# Design review: a minibinder against a halobacterial MarR family regulator

The binder covers a surface formed by the target's proline-rich N-terminal loop, the end of a helix and the strands near its C terminus. The target is a MarR family transcriptional regulator from Halobacteria, and the sequence may represent a single domain. All structures and binding effects here are model predictions, not experimental findings.

Target sequence: MAGITDPRPPLPEWIRECYDLLCSHADPPDNGKAAVQVIEYDDATDVLLSDSELALEQRDVEYALTRLLERGYFYEVEGELRVTSPEEQC

Starting binder, 80 residues: SIVVWVIADEDGNVVIFIFEGDKVITISMSAKKMSEEEMLRKAKQIMEQKVAEGATIIVINQGNEELAEKLKEIAKELQQ

In silico complex, binder last:
């Protein structure tokens, strides 16, 4: 089995939990299109704020999304977050 | 070690992540603000500099096969 090293810095556990939650909501569109996983920035904010186990405030959500973008887990286009996928991360 | 991800997306944008240990540098080039020629020229310059520093370049196609192939050809030339 080949080891593929992920160059992205590791996430703090609570931010990794945010990432996993967002990926579960960022499914590809229906109709068989092989699309990258996407979620609008505002929807991502709402998903994170609504999760009772994370218990995040607005500032926490903004920090987590900033870290995810800065560390290469998402990139943003026109208010849309796109999963930076070297396949099978989610 | 240094790893560079060069992402070509559906709208023709080019996003570059440069991973140097725990340091990450992001360079975003919007197709709304740059022509493809300008983006390829700047991407080549960045890739050339980082390859000279020992980086590995990985091109990621996220919805733009033609642009990704152009970036891959540049990366291939620089890394041989």
């Amino acid at each position: 089995m080949a080891g593929i090293t992920d160059p992205r810095p590791p996430l703090p556990e609570w931010i990794r939990e945010c990432y996993d939650l967002l990926c579960s909501h960022a499914d590809p569109p229906d109709n068989g299109k092989a699309a990258v996983q996407v979620i609008e920035y505002d929807d991502a904010t709402d998903v994170l704020l609504s999760d009772s186990e994370l218990a995040l405030e607005q500032r926490d959500v903004e920090y987590a999304l900033t870290r995810l973008l800065e560390r290469g887990y998402f990139y943003e286009v026109e208010g849309e977050l796109r999963v930076t996928s070297p396949e099978e991360q989610c | 070690s240094i790893v560079v991800w060069v992402i070509a997306d559906e709208d023709g944008n080019v996003v570059i992540f440069i991973f140097e240990g725990d340091k990450v540098i992001t360079i975003s080039m919007s197709a709304k603000k740059m022509s493809e020629e300008e983006m390829l020229r700047k991407a080549k310059q960045i890739m050339e500099q980082k390859v000279a520093e020992g980086a590995t370049i990985i091109v990621i196609n996220q919805g733009n096969e033609e642009l990704a192939e152009k970036l891959k050809e540049i990366a291939k030339e620089l890394q041989q």

At the start, binder Val3, Trp5, Phe19 and Val24 lie against the target's Pro7–Arg8–Pro9 segment. Binder Ile7, Asp9, Val15 and Phe17 gather around target Tyr75, while Asp9 and Asp11 form salt bridges with target Arg82. Binder Gln62 hydrogen-bonds to the backbone of target Val83. Each variant edits the binder and is compared with the best design so far.

## 1. Methionine in place of Ile7

This edit in the first strand leaves computed binding about level. Isoleucine rests on target Tyr75, whereas the more flexible methionine reaches Thr84. Binder Trp5 gains contact with target Ser85, and Gln62 loses its hydrogen bond to Val83. The gains and losses may cancel, and Ile7 stays.

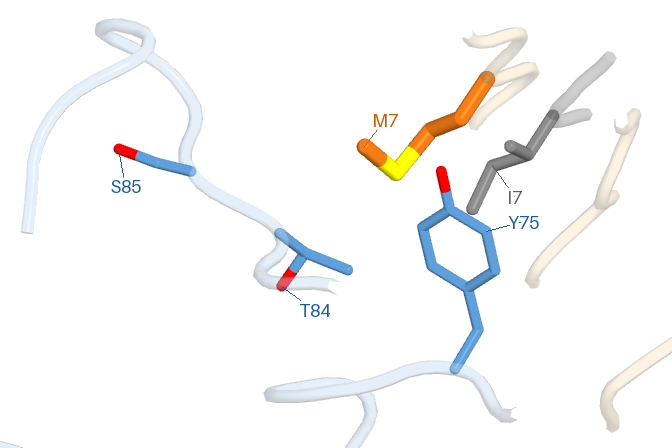
Methionine (orange) in place of Ile7 (gray), with target Tyr75, Thr84 and Ser85 in blue. The close-ups each come from a single predicted structure, whose polar contacts are dashed; the text follows the consensus of the predictions, so the two can differ.

## 2. Isoleucine in place of Asp9

The variant ranks about even with the starting design. Isoleucine, further along the first strand, keeps the contact with target Tyr75 and adds Val77, but neither this position nor binder Asp11 now pairs with target Arg82. Nonpolar contact plausibly compensates for the lost charge pairing. Asp9 is retained.

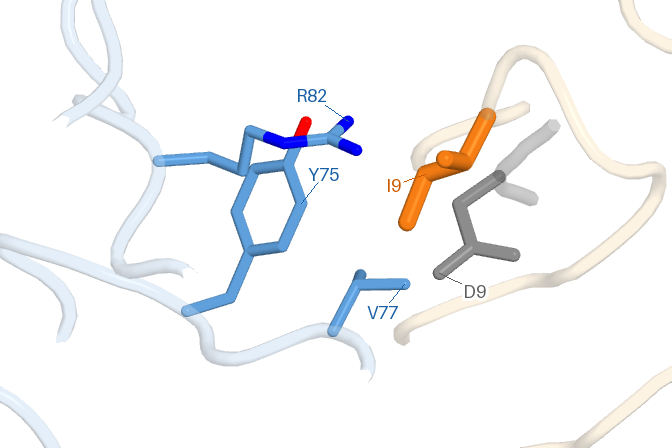
Isoleucine in place of Asp9, with target Tyr75, Val77 and Arg82.

## 3. Glutamate in place of Phe19

Computed binding goes down sharply, and the edit is dropped. From the second strand, phenylalanine covers target Pro7, Arg8 and Pro9. With glutamate, the complex cannot be modelled with confidence, so its contacts are unknown. A carboxylate is probably a poor partner for the nonpolar proline rings, even with an arginine nearby.

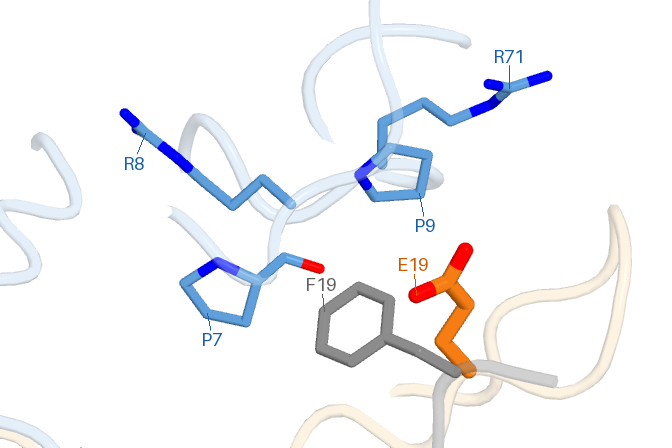
Glutamate in place of Phe19, with target Pro7, Arg8, Pro9 and Arg71.

## 4. Phenylalanine in place of Trp5

This variant scores below the starting design. Both rings reach from the first strand to target Pro7 and Arg8, but phenylalanine trades Thr84 for Pro86. The larger indole may better fill the space between the target's N-terminal and C-terminal loops. Trp5 stays.

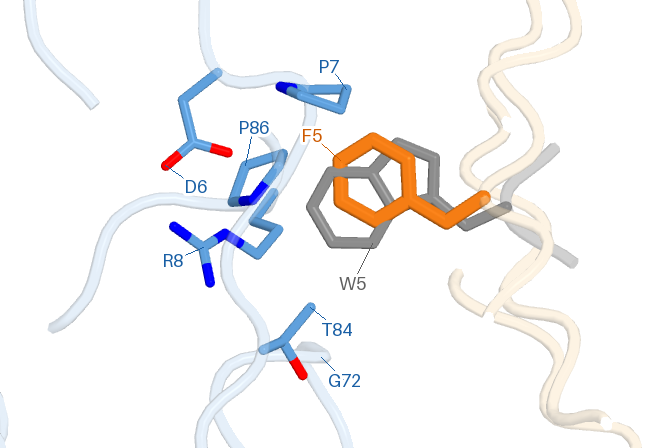
Phenylalanine in place of Trp5, with target Pro7, Arg8, Thr84 and Pro86 among the residues shown.

## 5. Tyrosine in place of Asp9

The design ranks lower with tyrosine, which is not kept. The ring contacts target Val36 and Tyr75 and hydrogen-bonds to the Thr84 backbone, while binder Glu10 reaches target Ala34 and Ala35. Position 9 loses its salt bridge to Arg82, and binder Gln62 its bond to Val83. Since isoleucine gives up the salt bridge at no evident cost, the ring's bulk is a likelier cause than the missing charge.

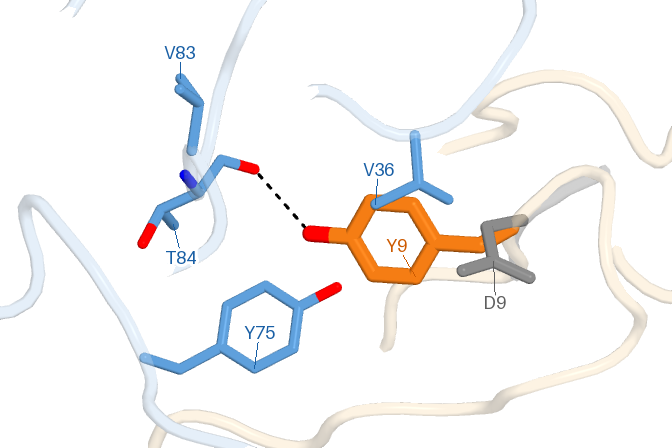
Tyrosine in place of Asp9, with the old binder laid onto the new pose and target Val36, Tyr75, Val83 and Thr84 shown.

## 6. Valine in place of Gly63

Computed binding goes up. Glycine in this binder loop has no lasting contact with the target, while valine settles against target Ala34 and Ala35. A compact nonpolar side chain seems well matched to these small residues. Val63 becomes part of the best design so far.

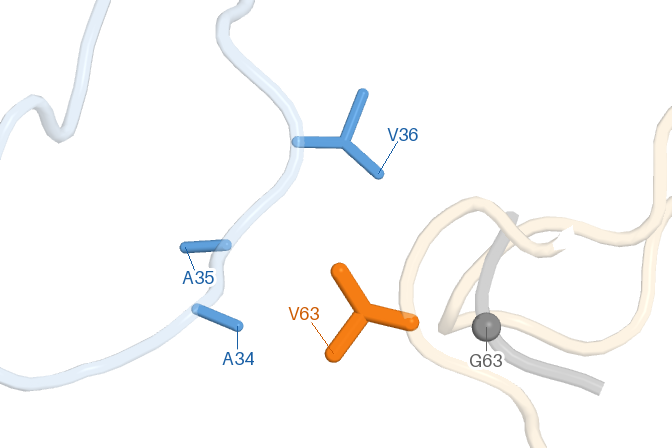
Valine in place of Gly63, with target Ala34, Ala35 and Val36.

## 7. Arginine in place of Trp5

The variant scores far below the Val63 design and is discarded. Tryptophan spans target Pro7, Arg8, Thr84 and Pro86. Arginine keeps Pro7 and hydrogen-bonds to the Ser85 backbone, but brings positive charge close to Arg8. Binder Ile60 loses target Pro86, and Gln62 its bond to Ser85. Repulsion and lost packing probably outweigh the new contacts, which include binder Ser30 with target Glu78.

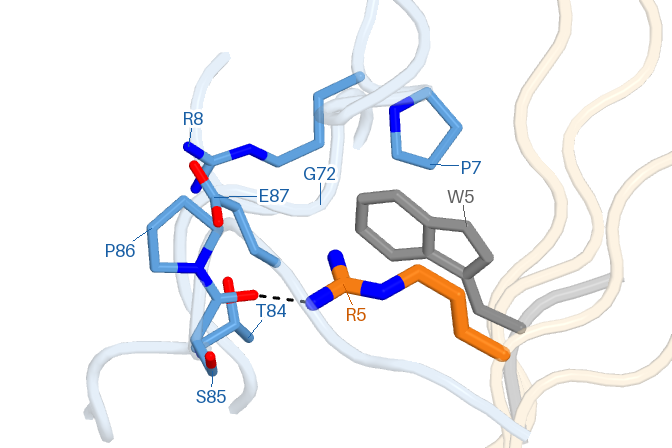
Arginine in place of Trp5, with target Pro7, Arg8, Thr84, Ser85 and Pro86 among the residues shown.

## 8. Aspartate in place of Glu10

This loop edit ranks higher than the best design so far and is carried forward. Glutamate only grazes target Ala35 and Val36. The shorter aspartate sits against Val36, hydrogen-bonds to its backbone and pairs with Arg82, suggesting a better fit for the same charge. Binder Ser30 and Lys33 also engage target Glu78, although Phe19 loses Pro9 and Asp11 approaches the like-charged Glu80.

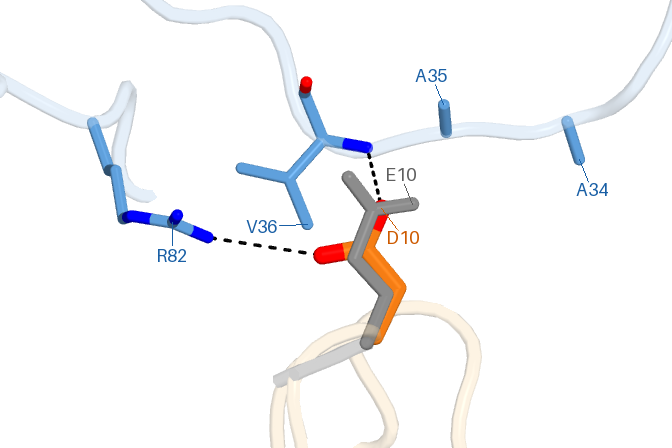
Aspartate in place of Glu10, with target Ala34, Ala35, Val36 and Arg82.

## 9. Asparagine in place of Gln62

Shortening this loop residue sends computed binding down. Glutamine lies along target Thr84 and Ser85 and hydrogen-bonds to the backbone of Val83 and Ser85. Asparagine keeps the Val83 bond and picks up Val36 and Tyr75, but leaves Thr84 and Ser85. Glutamine's extra reach appears to matter, and it stays.

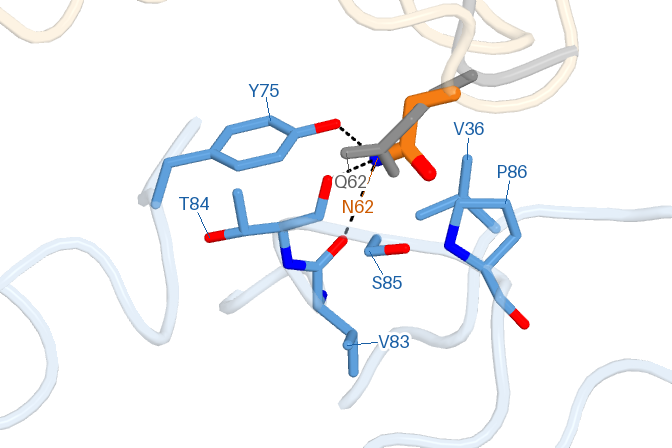
Asparagine in place of Gln62, with target Val36, Tyr75 and Val83 through Pro86.

## 10. Methionine in place of Gly21

The ranking is essentially unchanged. Glycine in this loop only brushes target Pro7, and methionine finds no consistent partner. The position seems to offer little access to the target, so added bulk earns nothing. Gly21 remains.

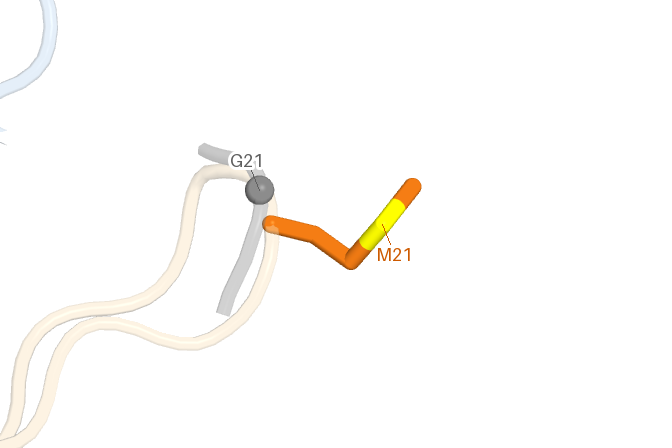
Methionine in place of Gly21, with no target residue near enough to be drawn.

## 11. Aspartate in place of Gln62

Aspartate scores below glutamine and is set aside. The contacts with target Val83, Thr84 and Ser85 disappear, and binder Asp10 loses its packing on Val36 and its salt bridge to Arg82. Aspartate is as short as asparagine and also cannot donate a side-chain hydrogen bond, which may explain why it finds no stable partner.

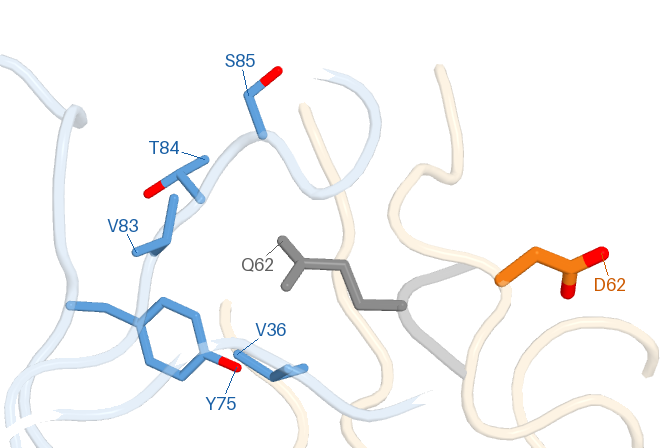
Aspartate in place of Gln62, with target Val36, Tyr75, Val83, Thr84 and Ser85.

## 12. Asparagine in place of Asp10, leucine in place of Phe17, alanine in place of Lys72

Together these edits make computed binding go up, and all three are kept. Asn10 gives up aspartate's hydrogen bond and salt bridge, only skimming target Val36 and Arg82. Leu17, in the second strand, loses phenylalanine's packing on target Gly72 and Tyr75. Binder position 72, in the second helix, remains at the fringe of target Cys90.

The gains lie elsewhere. Binder Val59 now packs against target Cys90 and forms a backbone hydrogen bond with it, while Val24 moves from target Glu70 to Arg71. Better seating of the target's tail may account for the improvement, but no single edit can be credited.

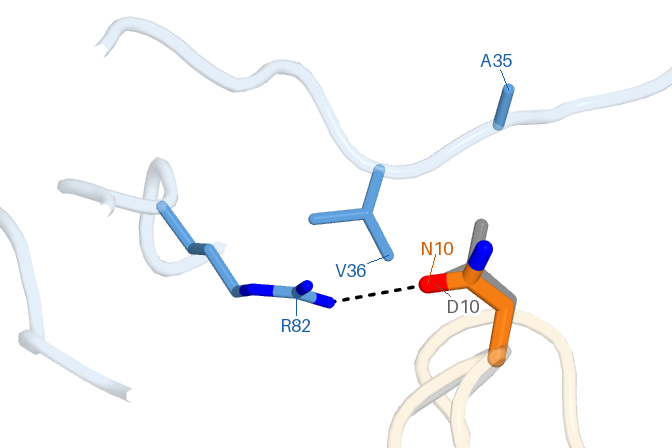
Asparagine in place of Asp10, with target Ala35, Val36 and Arg82.

## 13. Isoleucine in place of Val63

The variant scores about the same as the best design so far. Isoleucine meets target Ala34 and Ala35 just as valine does, so the extra carbon apparently adds little. Val63 stays.

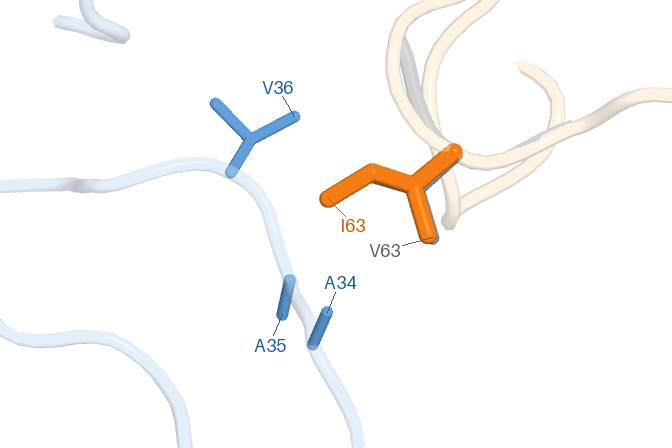
Isoleucine in place of Val63, with target Ala34, Ala35 and Val36.

## 14. Aspartate in place of Asn61

This edit in the fourth strand ranks far lower and is rejected. Asparagine lies against target Glu88, and the two residues share a backbone hydrogen bond. Aspartate has nearly the same shape but loses both interactions and sets a negative charge beside the glutamate. Repulsion probably disrupts the backbone pairing.

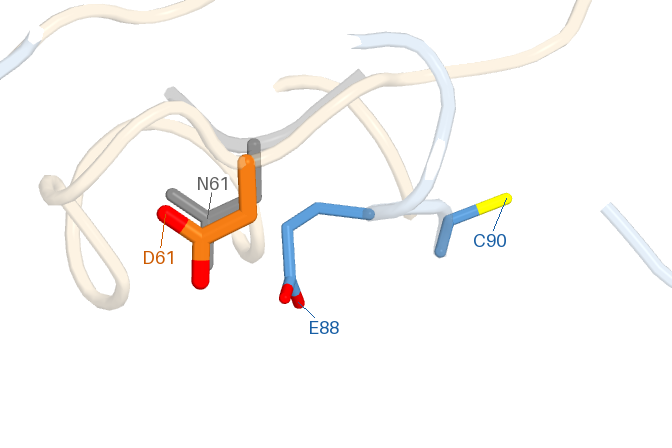
Aspartate in place of Asn61, with target Glu88 and Cys90.

## 15. Tyrosine in place of Ala68

Computed binding goes down steeply. Alanine, in the second helix, has only marginal contact with target Cys90, and tyrosine makes no persistent target contact. Yet binder Val59 and Asn61 lose their backbone bonds to target Cys90 and Glu88. The large ring may crowd out the tail or disturb the binder's own packing. Ala68 is retained.

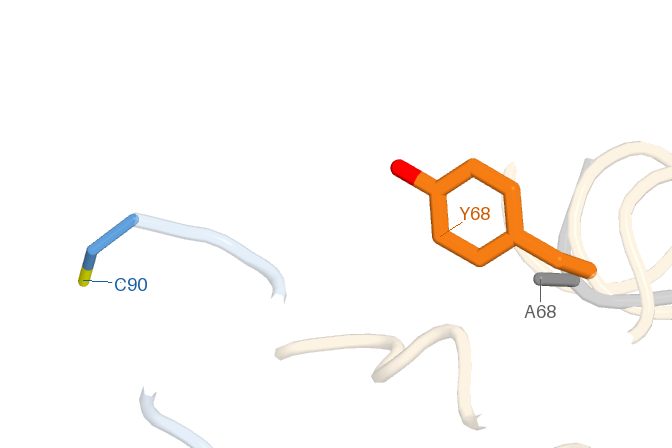
Tyrosine in place of Ala68, with target Cys90.

## 16. Glycine in place of Ala72

The variant falls far below the best design so far, and Ala72 stays. Only a faint contact with target Cys90 disappears, so the contacts do not explain the size of the drop. Glycine tends to destabilize helices, and a less stable second helix is one possible cause.

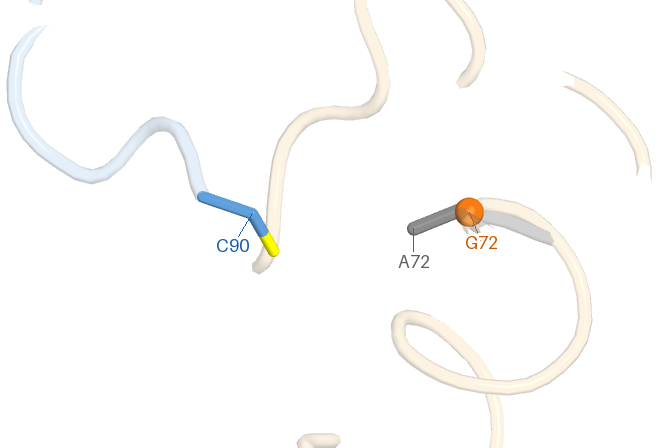
Glycine in place of Ala72, with target Cys90.

## 17. Threonine in place of Ser30, lysine in place of Asn61, glutamine in place of Val63

This combination ranks much lower, and none of it is kept. Thr30, in a loop, loses serine's hydrogen bond and packing with target Glu78, whose salt bridge passes from binder Lys33 to Lys32. Lys61 preserves the backbone bond to target Glu88 and adds contact with Cys90. Gln63 still meets target Ala34 and Ala35, but with a polar side chain. The changes around Glu78 or the alanines could be responsible, though the effects cannot be separated.

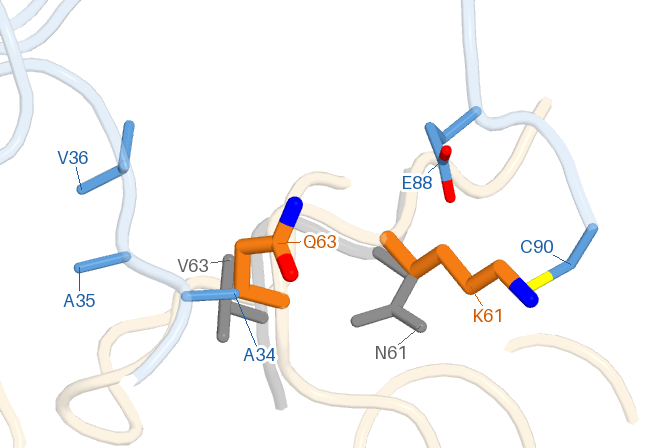
Glutamine in place of Val63 and lysine in place of Asn61, with target Ala34, Ala35, Val36, Glu88 and Cys90.

## 18. Leucine in place of Asn10, isoleucine in place of Phe19, histidine in place of Asn61

With these edits the design scores far below the best design so far, and they are dropped. Leu10 remains peripheral, now near target Ala35, and Ile19 keeps the contacts with Pro7 and Arg8. His61 loses asparagine's hold on target Glu88. Packing also lapses between binder Trp5 and target Pro86, Asp9 and Tyr75, and Ser30 and Glu78. Position 61 is a plausible contributor, but is not isolated here.

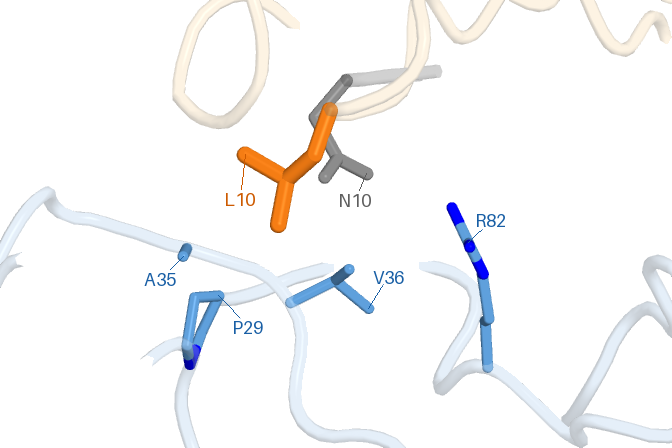
Leucine in place of Asn10, with target Pro29, Ala35, Val36 and Arg82.

## 19. Arginine in place of Trp5, glutamate in place of Asn10, phenylalanine in place of Leu17

Computed binding goes down by a wide margin, and the edits are not kept. Glu10 contacts target Val36, and Phe17 covers Gly72, Tyr75 and Thr84. Arg5 again sits near target Arg8 and gives up tryptophan's packing on Arg8, Thr84 and Pro86. Binder Ile58 loses target Gln89, and Val59 its backbone bond to Cys90. Arg5 is the leading suspect because it causes a large drop alone in variant 7, though the other edits may contribute.

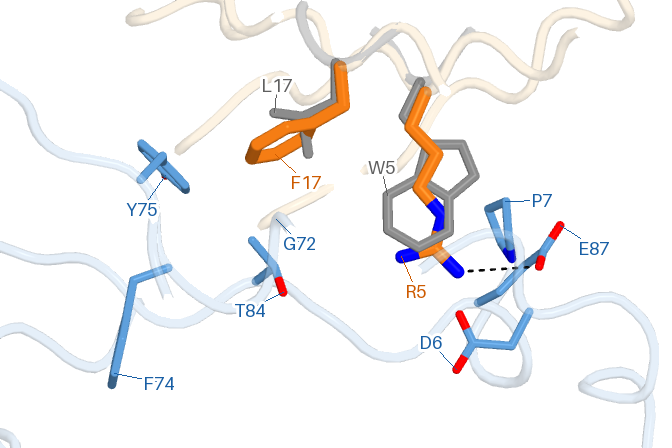
Arginine in place of Trp5 and phenylalanine in place of Leu17, with target Pro7, Gly72, Tyr75 and Thr84 among the residues shown.

## What this target wants from a binder

The best design overall is variant 12, which carries Asn10, Leu17, Val63 and Ala72. It ranks far higher than the starting design, and its interface is predicted with confidence.

Final sequence: SIVVWVIADNDGNVVILIFEGDKVITISMSAKKMSEEEMLRKAKQIMEQKVAEGATIIVINQVNEELAEKLAEIAKELQQ

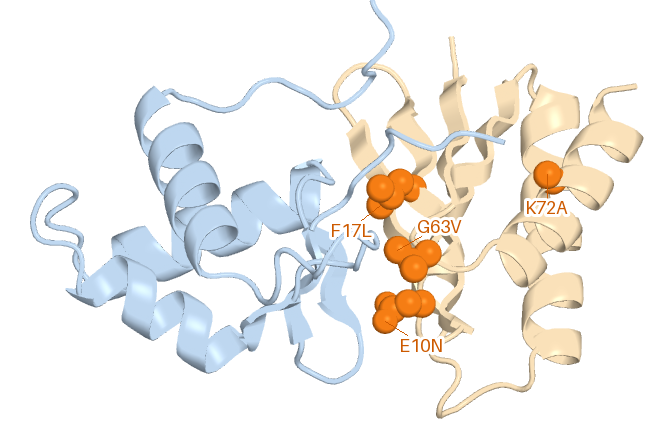
The final complex, with the target in pale blue, the binder in pale orange and the side chains that differ from the start as orange spheres.

The predictions favor broad aromatic cover over target Pro7 and Arg8, supplied by binder Trp5 and Phe19. They also favor a compact nonpolar residue, valine or isoleucine, at binder position 63 against target Ala34 and Ala35. At position 62, glutamine's long, neutral side chain is preferred for reaching the backbone of target Val83 and Ser85.

The target's tail pairs with the binder's fourth strand, Glu88 with Asn61 and Cys90 with Val59. The favored arrangement has neutral asparagine at position 61 and alanine at helix positions 68 and 72. Binder Ile7, Asp9 and Val15 cover target Tyr75, and Ser30 and Lys33 hold Glu78. Salt bridges to target Arg82 appear more negotiable, and binder positions 7 and 21 tolerate methionine without gain.

The predictions argue against arginine or a smaller ring at binder position 5, glutamate at 19, aspartate at 61 and shorter side chains at 62. They also disfavor tyrosine at 9 or 68 and glycine at 72.